The target is the DNA replication protein DnaC from Hyphomicrobiales.

Target sequence: MLTNPTIDMLRELGLNGMATAFQELDAQSEARGLEHGEWLAILLEREATMRRQKRFEARARAAKLRHDAQIENADFRAARGLDRNLFMALAGCDWIRKHHSLLITGPAGVGKSWLACALGHKACREDFSVAYHRVPRLFATLALARGDGRYGRILKSLAKTDLLILD

Starting minibinder sequence: DPDRIRIHPLVAGALVDPRSTVIFPVRSRPGLQPEPAVDPDGRPRLLFIPADASDAEVAAAIARQPGLRPLTDEDARRLAAQ

Predicted complex (target, then binder):
């Protein structure tokens, strides 16, 4: 394998998306016709895409969402009574920016938690921080925190979250 | 209708039970933080109170809500056992 000082420097600077894209372009004969500005644009877009994906993954991990739910996989037949147009509009996340709250109701097993997690994952992709909690556990944690002096810190952490899902 | 998604203002006492999932845009509400409470039936409620409120101001805010009271350790143990 050929050693390339440019690729090595890109990785040293933490520009791994650019380094990967550079390797791919360098191996392609079609890329030899690209102007240097076009090469740079491709490298920058790959790095930006990689960084967006990493931010999403970090937010989703921190959110502790109980379902690996994606909006695209929603089954509206299983989510009985759910308005498809309303749900897709909610996936745009404008309701978060407008300070609207959502109440999702229905019998156990109807897919409420799945749908809430799908909205939570989409919010993570839109650069919102998300936190998921089961209420009995959260309330137990808060009660114990009064005894050890951590109550205010936990409440402040919740208040810093863009979107709070209580299940 | 239990199968419908509803949008409502986040003002006080959101009921949280096994048949509900509530989603709040918390940070976009300026200067508020969540505070746990219980209703007269012992059901969990979440109240949003100014983040800079003192303990006395928190207690007063809960007292102003009809039927709400602060969460106790006994309430928390009961809820966690569910």
């Amino acid at each position: 394998m050929l050693t390339n000082p440019t690729i090595d420097m890109l990785r040293e600077l933490g520009l791994n998306g650019m380094a990967t894209a550079f390797q791919e372009l360098d191996a392609q004969s079609e890329a030899r016709g690209l102007e240097h500005g076009e090469w740079l644009a491709i490298l920058l877009e790959r790095e930006a895409t990689m960084r967006r994906q990493k931010r999403f993954e970090a937010r989703a991990r921190a959110a502790k969402l109980r379902h690996d739910a994606q909006i695209e996989n929603a089954d509206f037949r299983a989510a009985r009574g759910l308005d498809r147009n309303l749900f897709m509009a909610l996936a745009g996340c404008d309701w978060i920016r407008k300070h609207h709250s959502l109440l999702i109701t229905g019998p156990a097993g109807v897919g409420k938690s799945w749908l809430a997690c799908a909205l939570g994952h989409k919010a993570c992709r839109e650069d919102f921080s998300v936190a998921y909690h089961r209420v009995p556990r959260l309330f137990a944690t808060l009660a114990l925190a009064r005894g050890d002096g951590r109550y205010g810190r936990i409440l402040k952490s919740l208040a810093k979250t863009d979107l709070l899902i209580l299940d | 209708d239990p199968d419908r998604i509803r949008i409502h203002p986040l003002v006080a006492g959101a009921l949280v039970d096994p048949r509900s999932t509530v989603i709040f845009p918390v940070r976009s509400r300026p200067g508020l933080q969540p505070e746990p409470a219980v209703d007269p039936d012992g059901r969990p409620r979440l109240l949003f109170i100014p983040a800079d409120a003192s303990d006395a101001e928190v207690a007063a805010a809960i007292a102003r809500q009809p039927g709400l009271r602060p969460l106790t350790d006994e309430d928390a143990r009961r809820l966690a056992a569910q």

All structures and binding effects described here are computed rather than measured.

The first design mutates binder Ile23 to Thr and Arg45 to Ala. Ile23, on strand 2, lies among the target's Trp95, Leu102, Ile104, Ala116, Leu163 and Ile165, while Arg45, on strand 4, grazes target Phe139. This variant is predicted to bind about as well as the start, which remains the running best. Thr23 only brushes target Leu103 and Leu166, and Ala45 still grazes Phe139. The contacts do not explain why the lost packing costs so little.

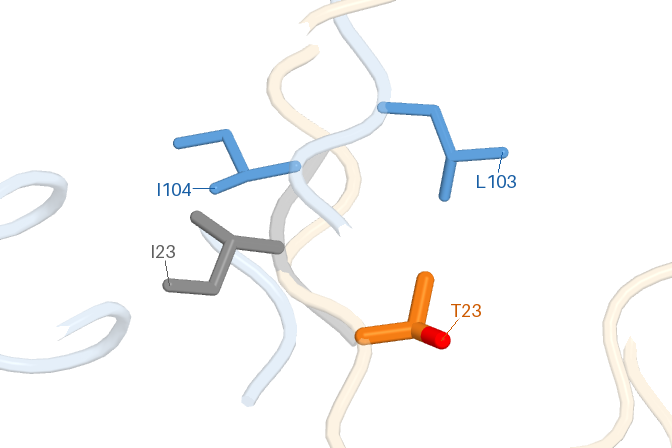
Ile23 to Thr, with the old binder laid onto the new pose, the old side chain gray, the new one orange, and target Leu103 and Ile104 blue. In every panel, a dashed line is a polar contact in that particular model; only those that persist from model to model count as bonds in the text.

On binder helix 2, Ala76 to Asp replaces a methyl group resting on target Ala143. In this variant, the predicted association is stronger than in the running best, and the mutation is carried forward. Asp76 keeps the Ala143 contact and adds a salt bridge to target Arg146, the likely source of the gain.

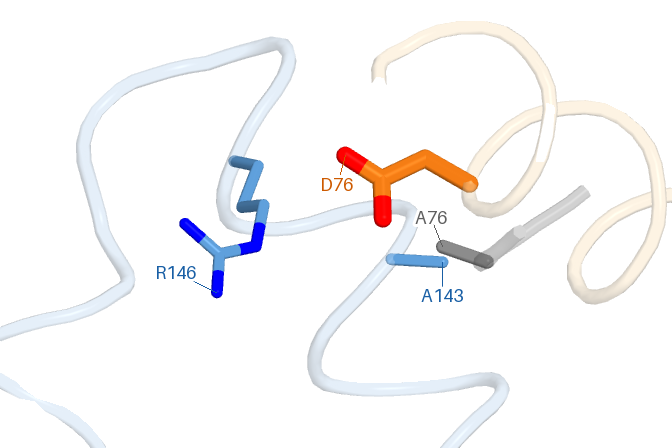
Ala76 to Asp beside target Ala143 and Arg146, with the old binder laid onto the new pose.

Here Pro44 to Tyr and Leu46 to Glu are examined. Both original residues, on strand 4, touch target Phe139, and Leu46 also meets Val135. Predicted binding is greatly diminished, and no reliable placement of the binder emerges. A carboxylate probably suits this nonpolar patch poorly, although the bulky tyrosine may share the blame.

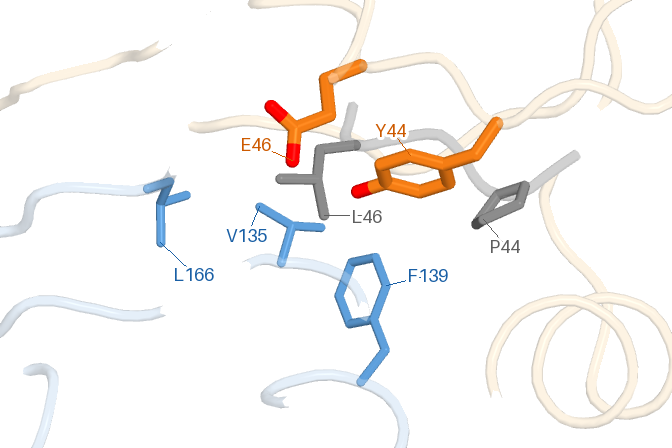
Leu46 to Glu and Pro44 to Tyr near target Val135, Phe139 and Leu166.

The next design combines Ile5 to Gly with Ile7 to Tyr. Ile5, in a loop, contacts target Val110 and Leu115; Ile7, on strand 1, contacts target Leu90, Leu102 and Ile104. The prediction is that this variant binds far worse. Its bound position is uncertain, but glycine plausibly leaves a cavity, and tyrosine may crowd an aliphatic site.

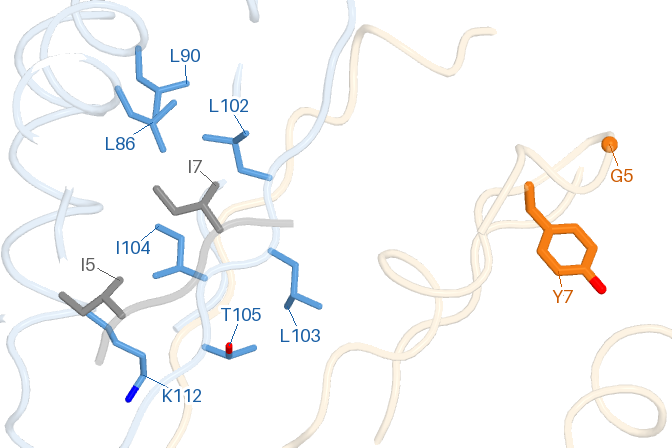
Ile7 to Tyr and Ile5 to Gly, laid onto the earlier pose near target Leu86, Leu90, Leu102 and Ile104.

Leu46 to Phe enlarges the strand 4 side chain that covers target Val135 and Phe139. In this variant, the modelled association is weaker than in the running best. No dependable complex is obtained, so a poor fit of the ring in these surroundings is only a conjecture.

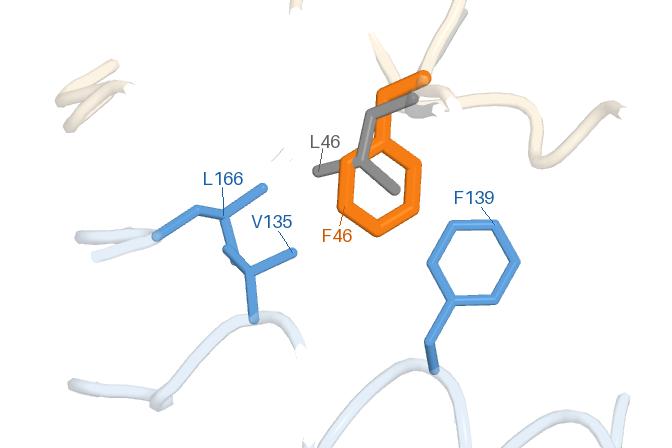
Leu46 to Phe near target Val135, Phe139 and Leu166.

Here Val22 to Thr is examined, at a strand 2 residue whose backbone hydrogen-bonds to that of target Leu166. Computed binding is diminished, and the binder cannot be placed with confidence. The two side chains are nearly the same shape, which suggests a cost for burying a hydroxyl in place of a methyl.

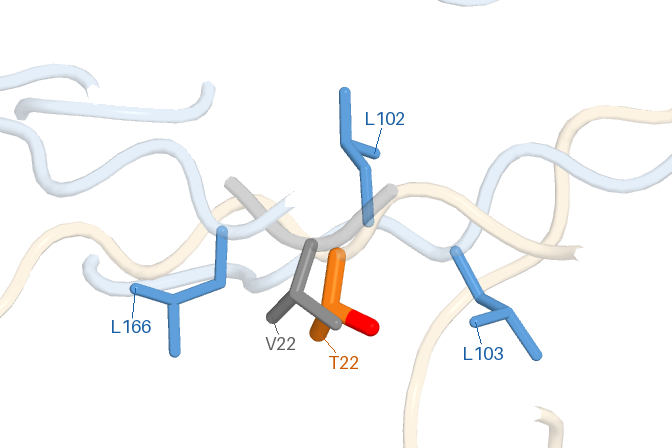
Val22 to Thr near target Leu102, Leu103 and Leu166.

Phe24 to Tyr is now paired with Leu46 to Phe. Phe24, on strand 2, lies against target Ser101, Leu164 and Leu166, and Leu46 against target Val135 and Phe139. The pair is predicted to bind better and becomes the running best. Tyr24 keeps the old contacts, while Phe46 extends its reach to target Leu138 and Leu166. Broader hydrophobic coverage may help, but Phe46 alone was unfavorable, so any benefit from it appears to depend on Tyr24, which is not tested alone.

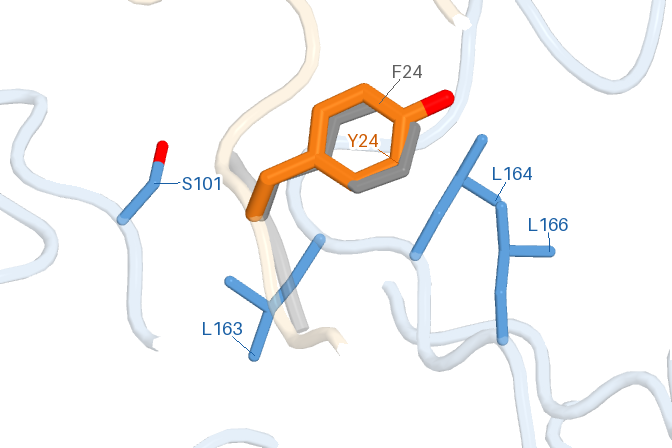
Phe24 to Tyr beside target Ser101, Leu163, Leu164 and Leu166.

Another design makes Arg19 to Ser and Ile23 to Leu. Loop residue Arg19 bonds backbone to backbone with target Gly106, and Ile23 fills the pocket around target Trp95, Ala116 and Ile165. The expected association is weaker than in the running best. The Ser19 backbone bonds to target Lys112 instead, and Leu23 trades target Leu163 for Ile104. Either the altered loop bonding or the loss of a strand-favoring, beta-branched residue could be responsible.

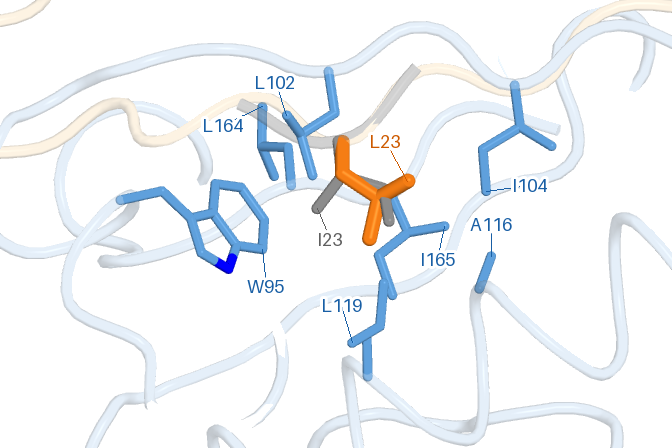
Ile23 to Leu among target Trp95, Leu102, Ile104, Ala116, Leu119 and Ile165.

Here Val11 to Pro is examined, at a strand 1 position with no lasting target contact. Predicted binding is sharply diminished. Pro11 makes no lasting contact either, so the cause is probably indirect: proline lacks an amide hydrogen and restricts the backbone, which may distort a strand that pairs with the target.

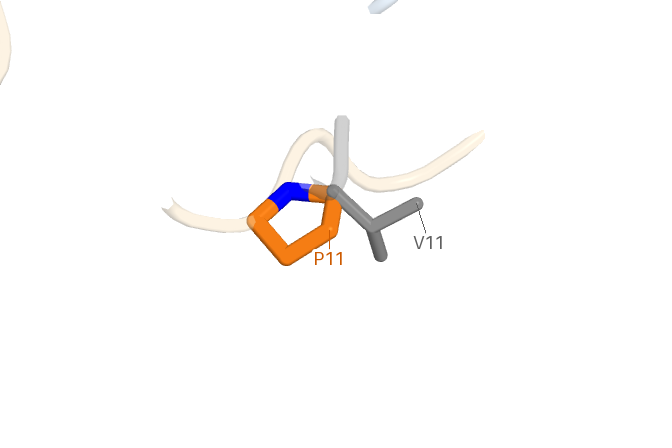
Val11 to Pro, with no target residue close enough to be drawn.

Thr21 to His and Arg27 to Phe alter two polar sites. Thr21, on strand 2, hydrogen-bonds to target Asp167 and the Ile104 backbone; Arg27, in a loop, bonds to target His99 and forms a salt bridge with Asp162. This variant is computed to bind far worse, with no well-defined pose. Phenylalanine cannot keep the salt bridge, and histidine may be too large for threonine's place, but their effects cannot be separated.

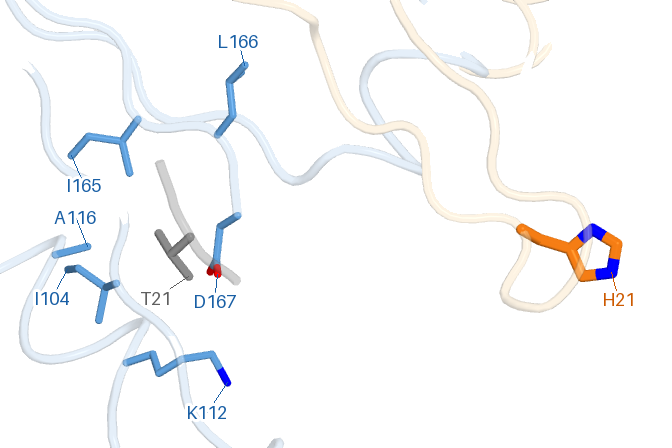
Thr21 to His, laid onto the earlier pose near target Ile104, Lys112 and Asp167.

Arg6 to Glu, on strand 1, comes together with Arg19 to Asn. These arginines make backbone hydrogen bonds with target Thr105 and Gly106, respectively. In this variant, the predicted association is stronger than in the running best, and both mutations are kept. The backbone bonds persist, binder Ile7 gains target Ile104, and binder His8 loses contacts with target Leu103 and Thr105. These shifts offer no clear explanation, though less positive charge near target Lys112 might help.

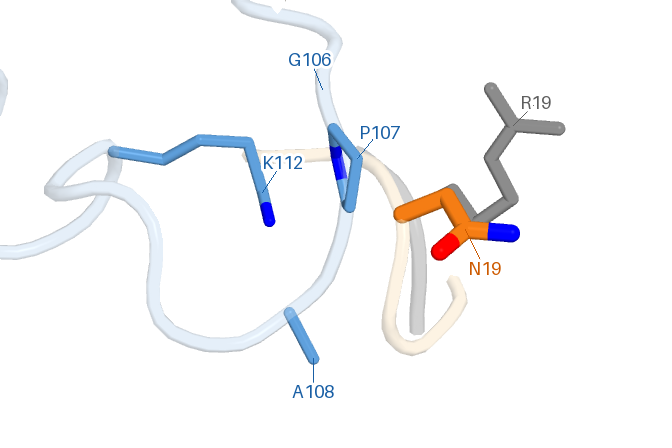
Arg19 to Asn near target Gly106, Pro107, Ala108 and Lys112.

Here Ile5 to Glu and Pro9 to Gly are examined. Ile5 nestles against target Val110, Gly111 and Leu115 and bonds to the Arg80 backbone; Pro9, on strand 1, skims target Ser101 and Leu103. Modelled binding is greatly diminished, and the docking is unresolved. Charge at a hydrophobic site, a more flexible strand, or both could account for this.

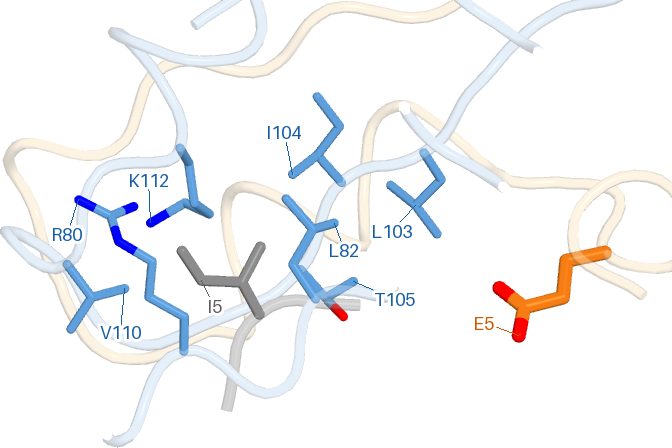
Ile5 to Glu, laid onto the earlier pose near target Arg80, Leu82 and Val110.

Val26 to Ser changes a loop residue that touches target Ala159 and Leu164 and bonds to the Asp162 backbone. The variant is predicted to bind better and becomes the running best. Ser26 stays against Leu164 and hydrogen-bonds to the backbone of target Leu158, while binder Arg27 gains a bond to the backbone of target Lys160. A small hydroxyl probably suits this helix end, where carbonyls often lack partners.

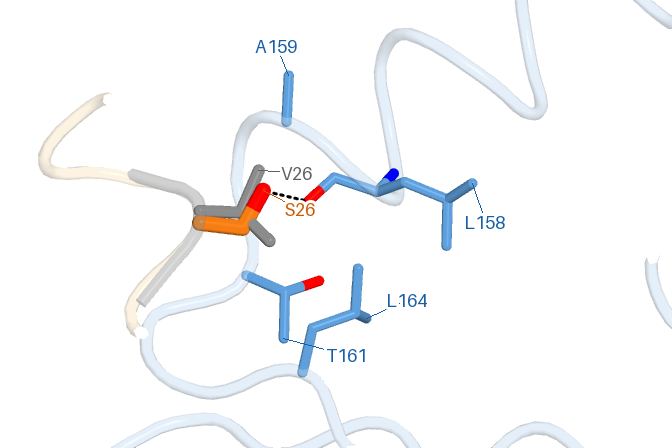
Val26 to Ser beside target Leu158, Ala159, Thr161 and Leu164.

Glu6 to Arg restores the original residue where strand 1 pairs with the backbone of target Thr105. The computed association is about as strong as in the running best, so Glu6 stays. The backbone bond survives and binder His8 regains its contacts, while binder Ile7 and Ala14 lose some packing. This tolerance suggests that Asn19 supplied most of the earlier joint gain.

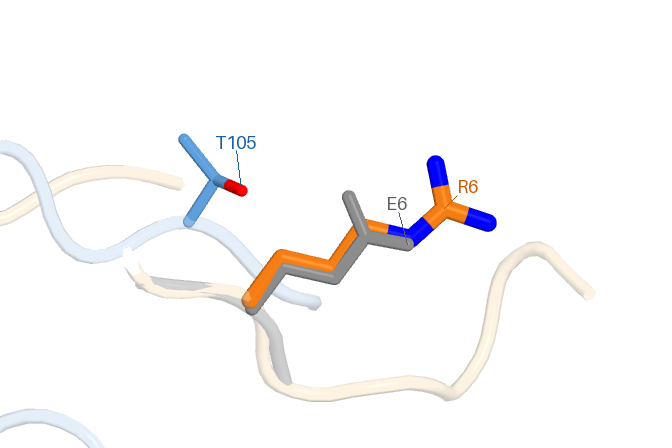
Glu6 to Arg beside target Thr105.

Here two loop mutations, Val16 to Met and Pro30 to Tyr, are examined. Val16 sits against target Val135, Leu166 and Asp167, whereas Pro30 scarcely reaches target Ser101. Expected binding is much diminished, and no trustworthy arrangement is found. Methionine may overfill valine's space, or losing proline may loosen its loop.

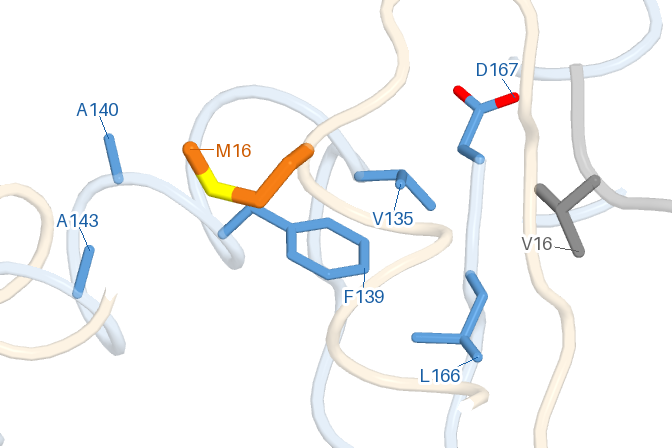
Val16 to Met, laid onto the earlier pose near target Val135, Phe139, Leu166 and Asp167.

Ser20 to Asp puts a charge on strand 2, where serine lightly contacts target Leu103 through Gly106 and Lys112. The prediction is that this variant binds worse. Asp20 settles against target Leu103 and Thr105, but binder Ala14 loses Leu103 and binder Val16 loses target Val135 and Leu166. That lost packing seems to outweigh the contacts gained nearby.

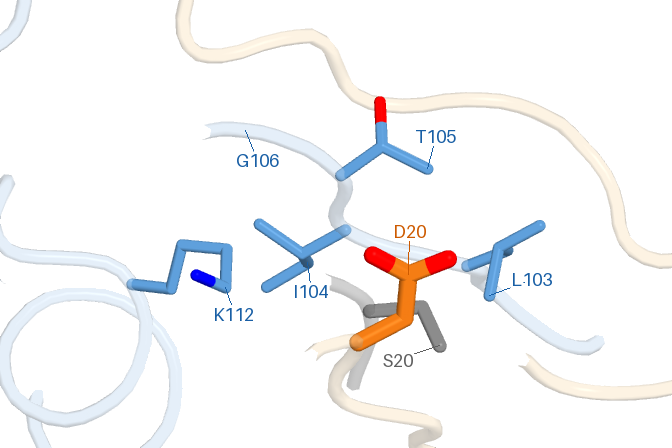
Ser20 to Asp near target Leu103, Thr105 and Lys112.

Tyr24 to Arg replaces the strand 2 ring that spans target Ser101, Leu164 and Leu166. In this variant, the predicted association is far weaker than in the running best. Arg24 holds on to Leu164 and bonds to the backbone of target Leu158, but gives up Ser101 and Leu166, and binder Ala14, Val16 and Pro18 also lose contacts. A flexible, charged chain apparently cannot replace a ring on this leucine surface.

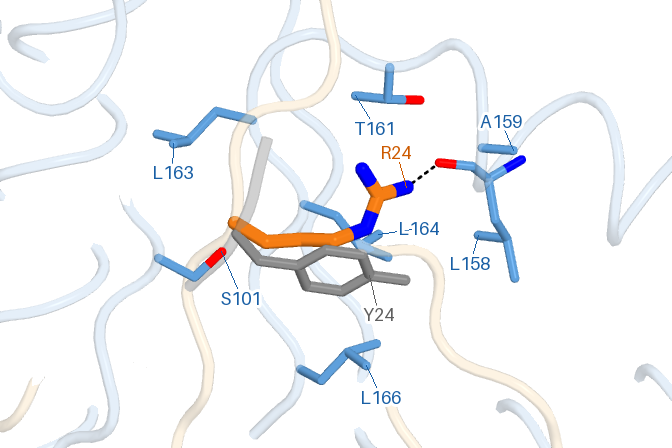
Tyr24 to Arg near target Ser101, Leu158, Leu164 and Leu166.

The best design overall carries Arg6 to Glu, Arg19 to Asn, Phe24 to Tyr, Val26 to Ser, Leu46 to Phe and Ala76 to Asp. It is predicted to bind far better than the start, with a confidently modelled interface.

Final sequence: DPDRIEIHPLVAGALVDPNSTVIYPSRSRPGLQPEPAVDPDGRPRFLFIPADASDAEVAAAIARQPGLRPLTDEDDRRLAAQ

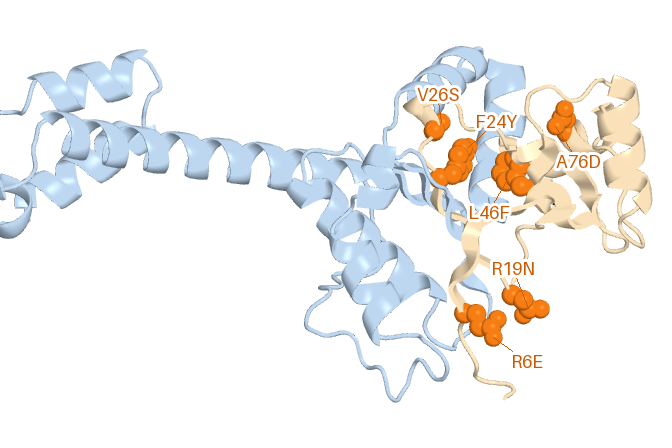
The whole final complex, with the target pale blue, the binder pale orange and the side chains that differ from the start as orange spheres.

The predictions favor a binder whose strands 1 and 2 pair with the target backbone along Ser101 to Thr105 and at Leu164 and Leu166. Branched aliphatic side chains at binder positions 5, 7, 16, 22 and 23 support this pairing, although Thr23 is tolerated alongside Ala45. Binder position 24 calls for an aromatic ring, and target Phe139 for nonpolar cover from binder positions 44 and 46, with Phe46 favored only in company with Tyr24.

Polar groups are favored where they have partners: binder Thr21 with target Asp167, Ser26 with the target's Leu158 backbone, Arg27 with target Asp162, and Asp76 with target Arg146. Binder position 6 accepts either charge, and asparagine appears to suit position 19. The predictions discourage proline at 11, aspartate at 20, threonine at 22 and arginine at 24 and, on the weaker evidence of paired mutations, charge at 5 or 46 and extra bulk at 7, 16 or 21.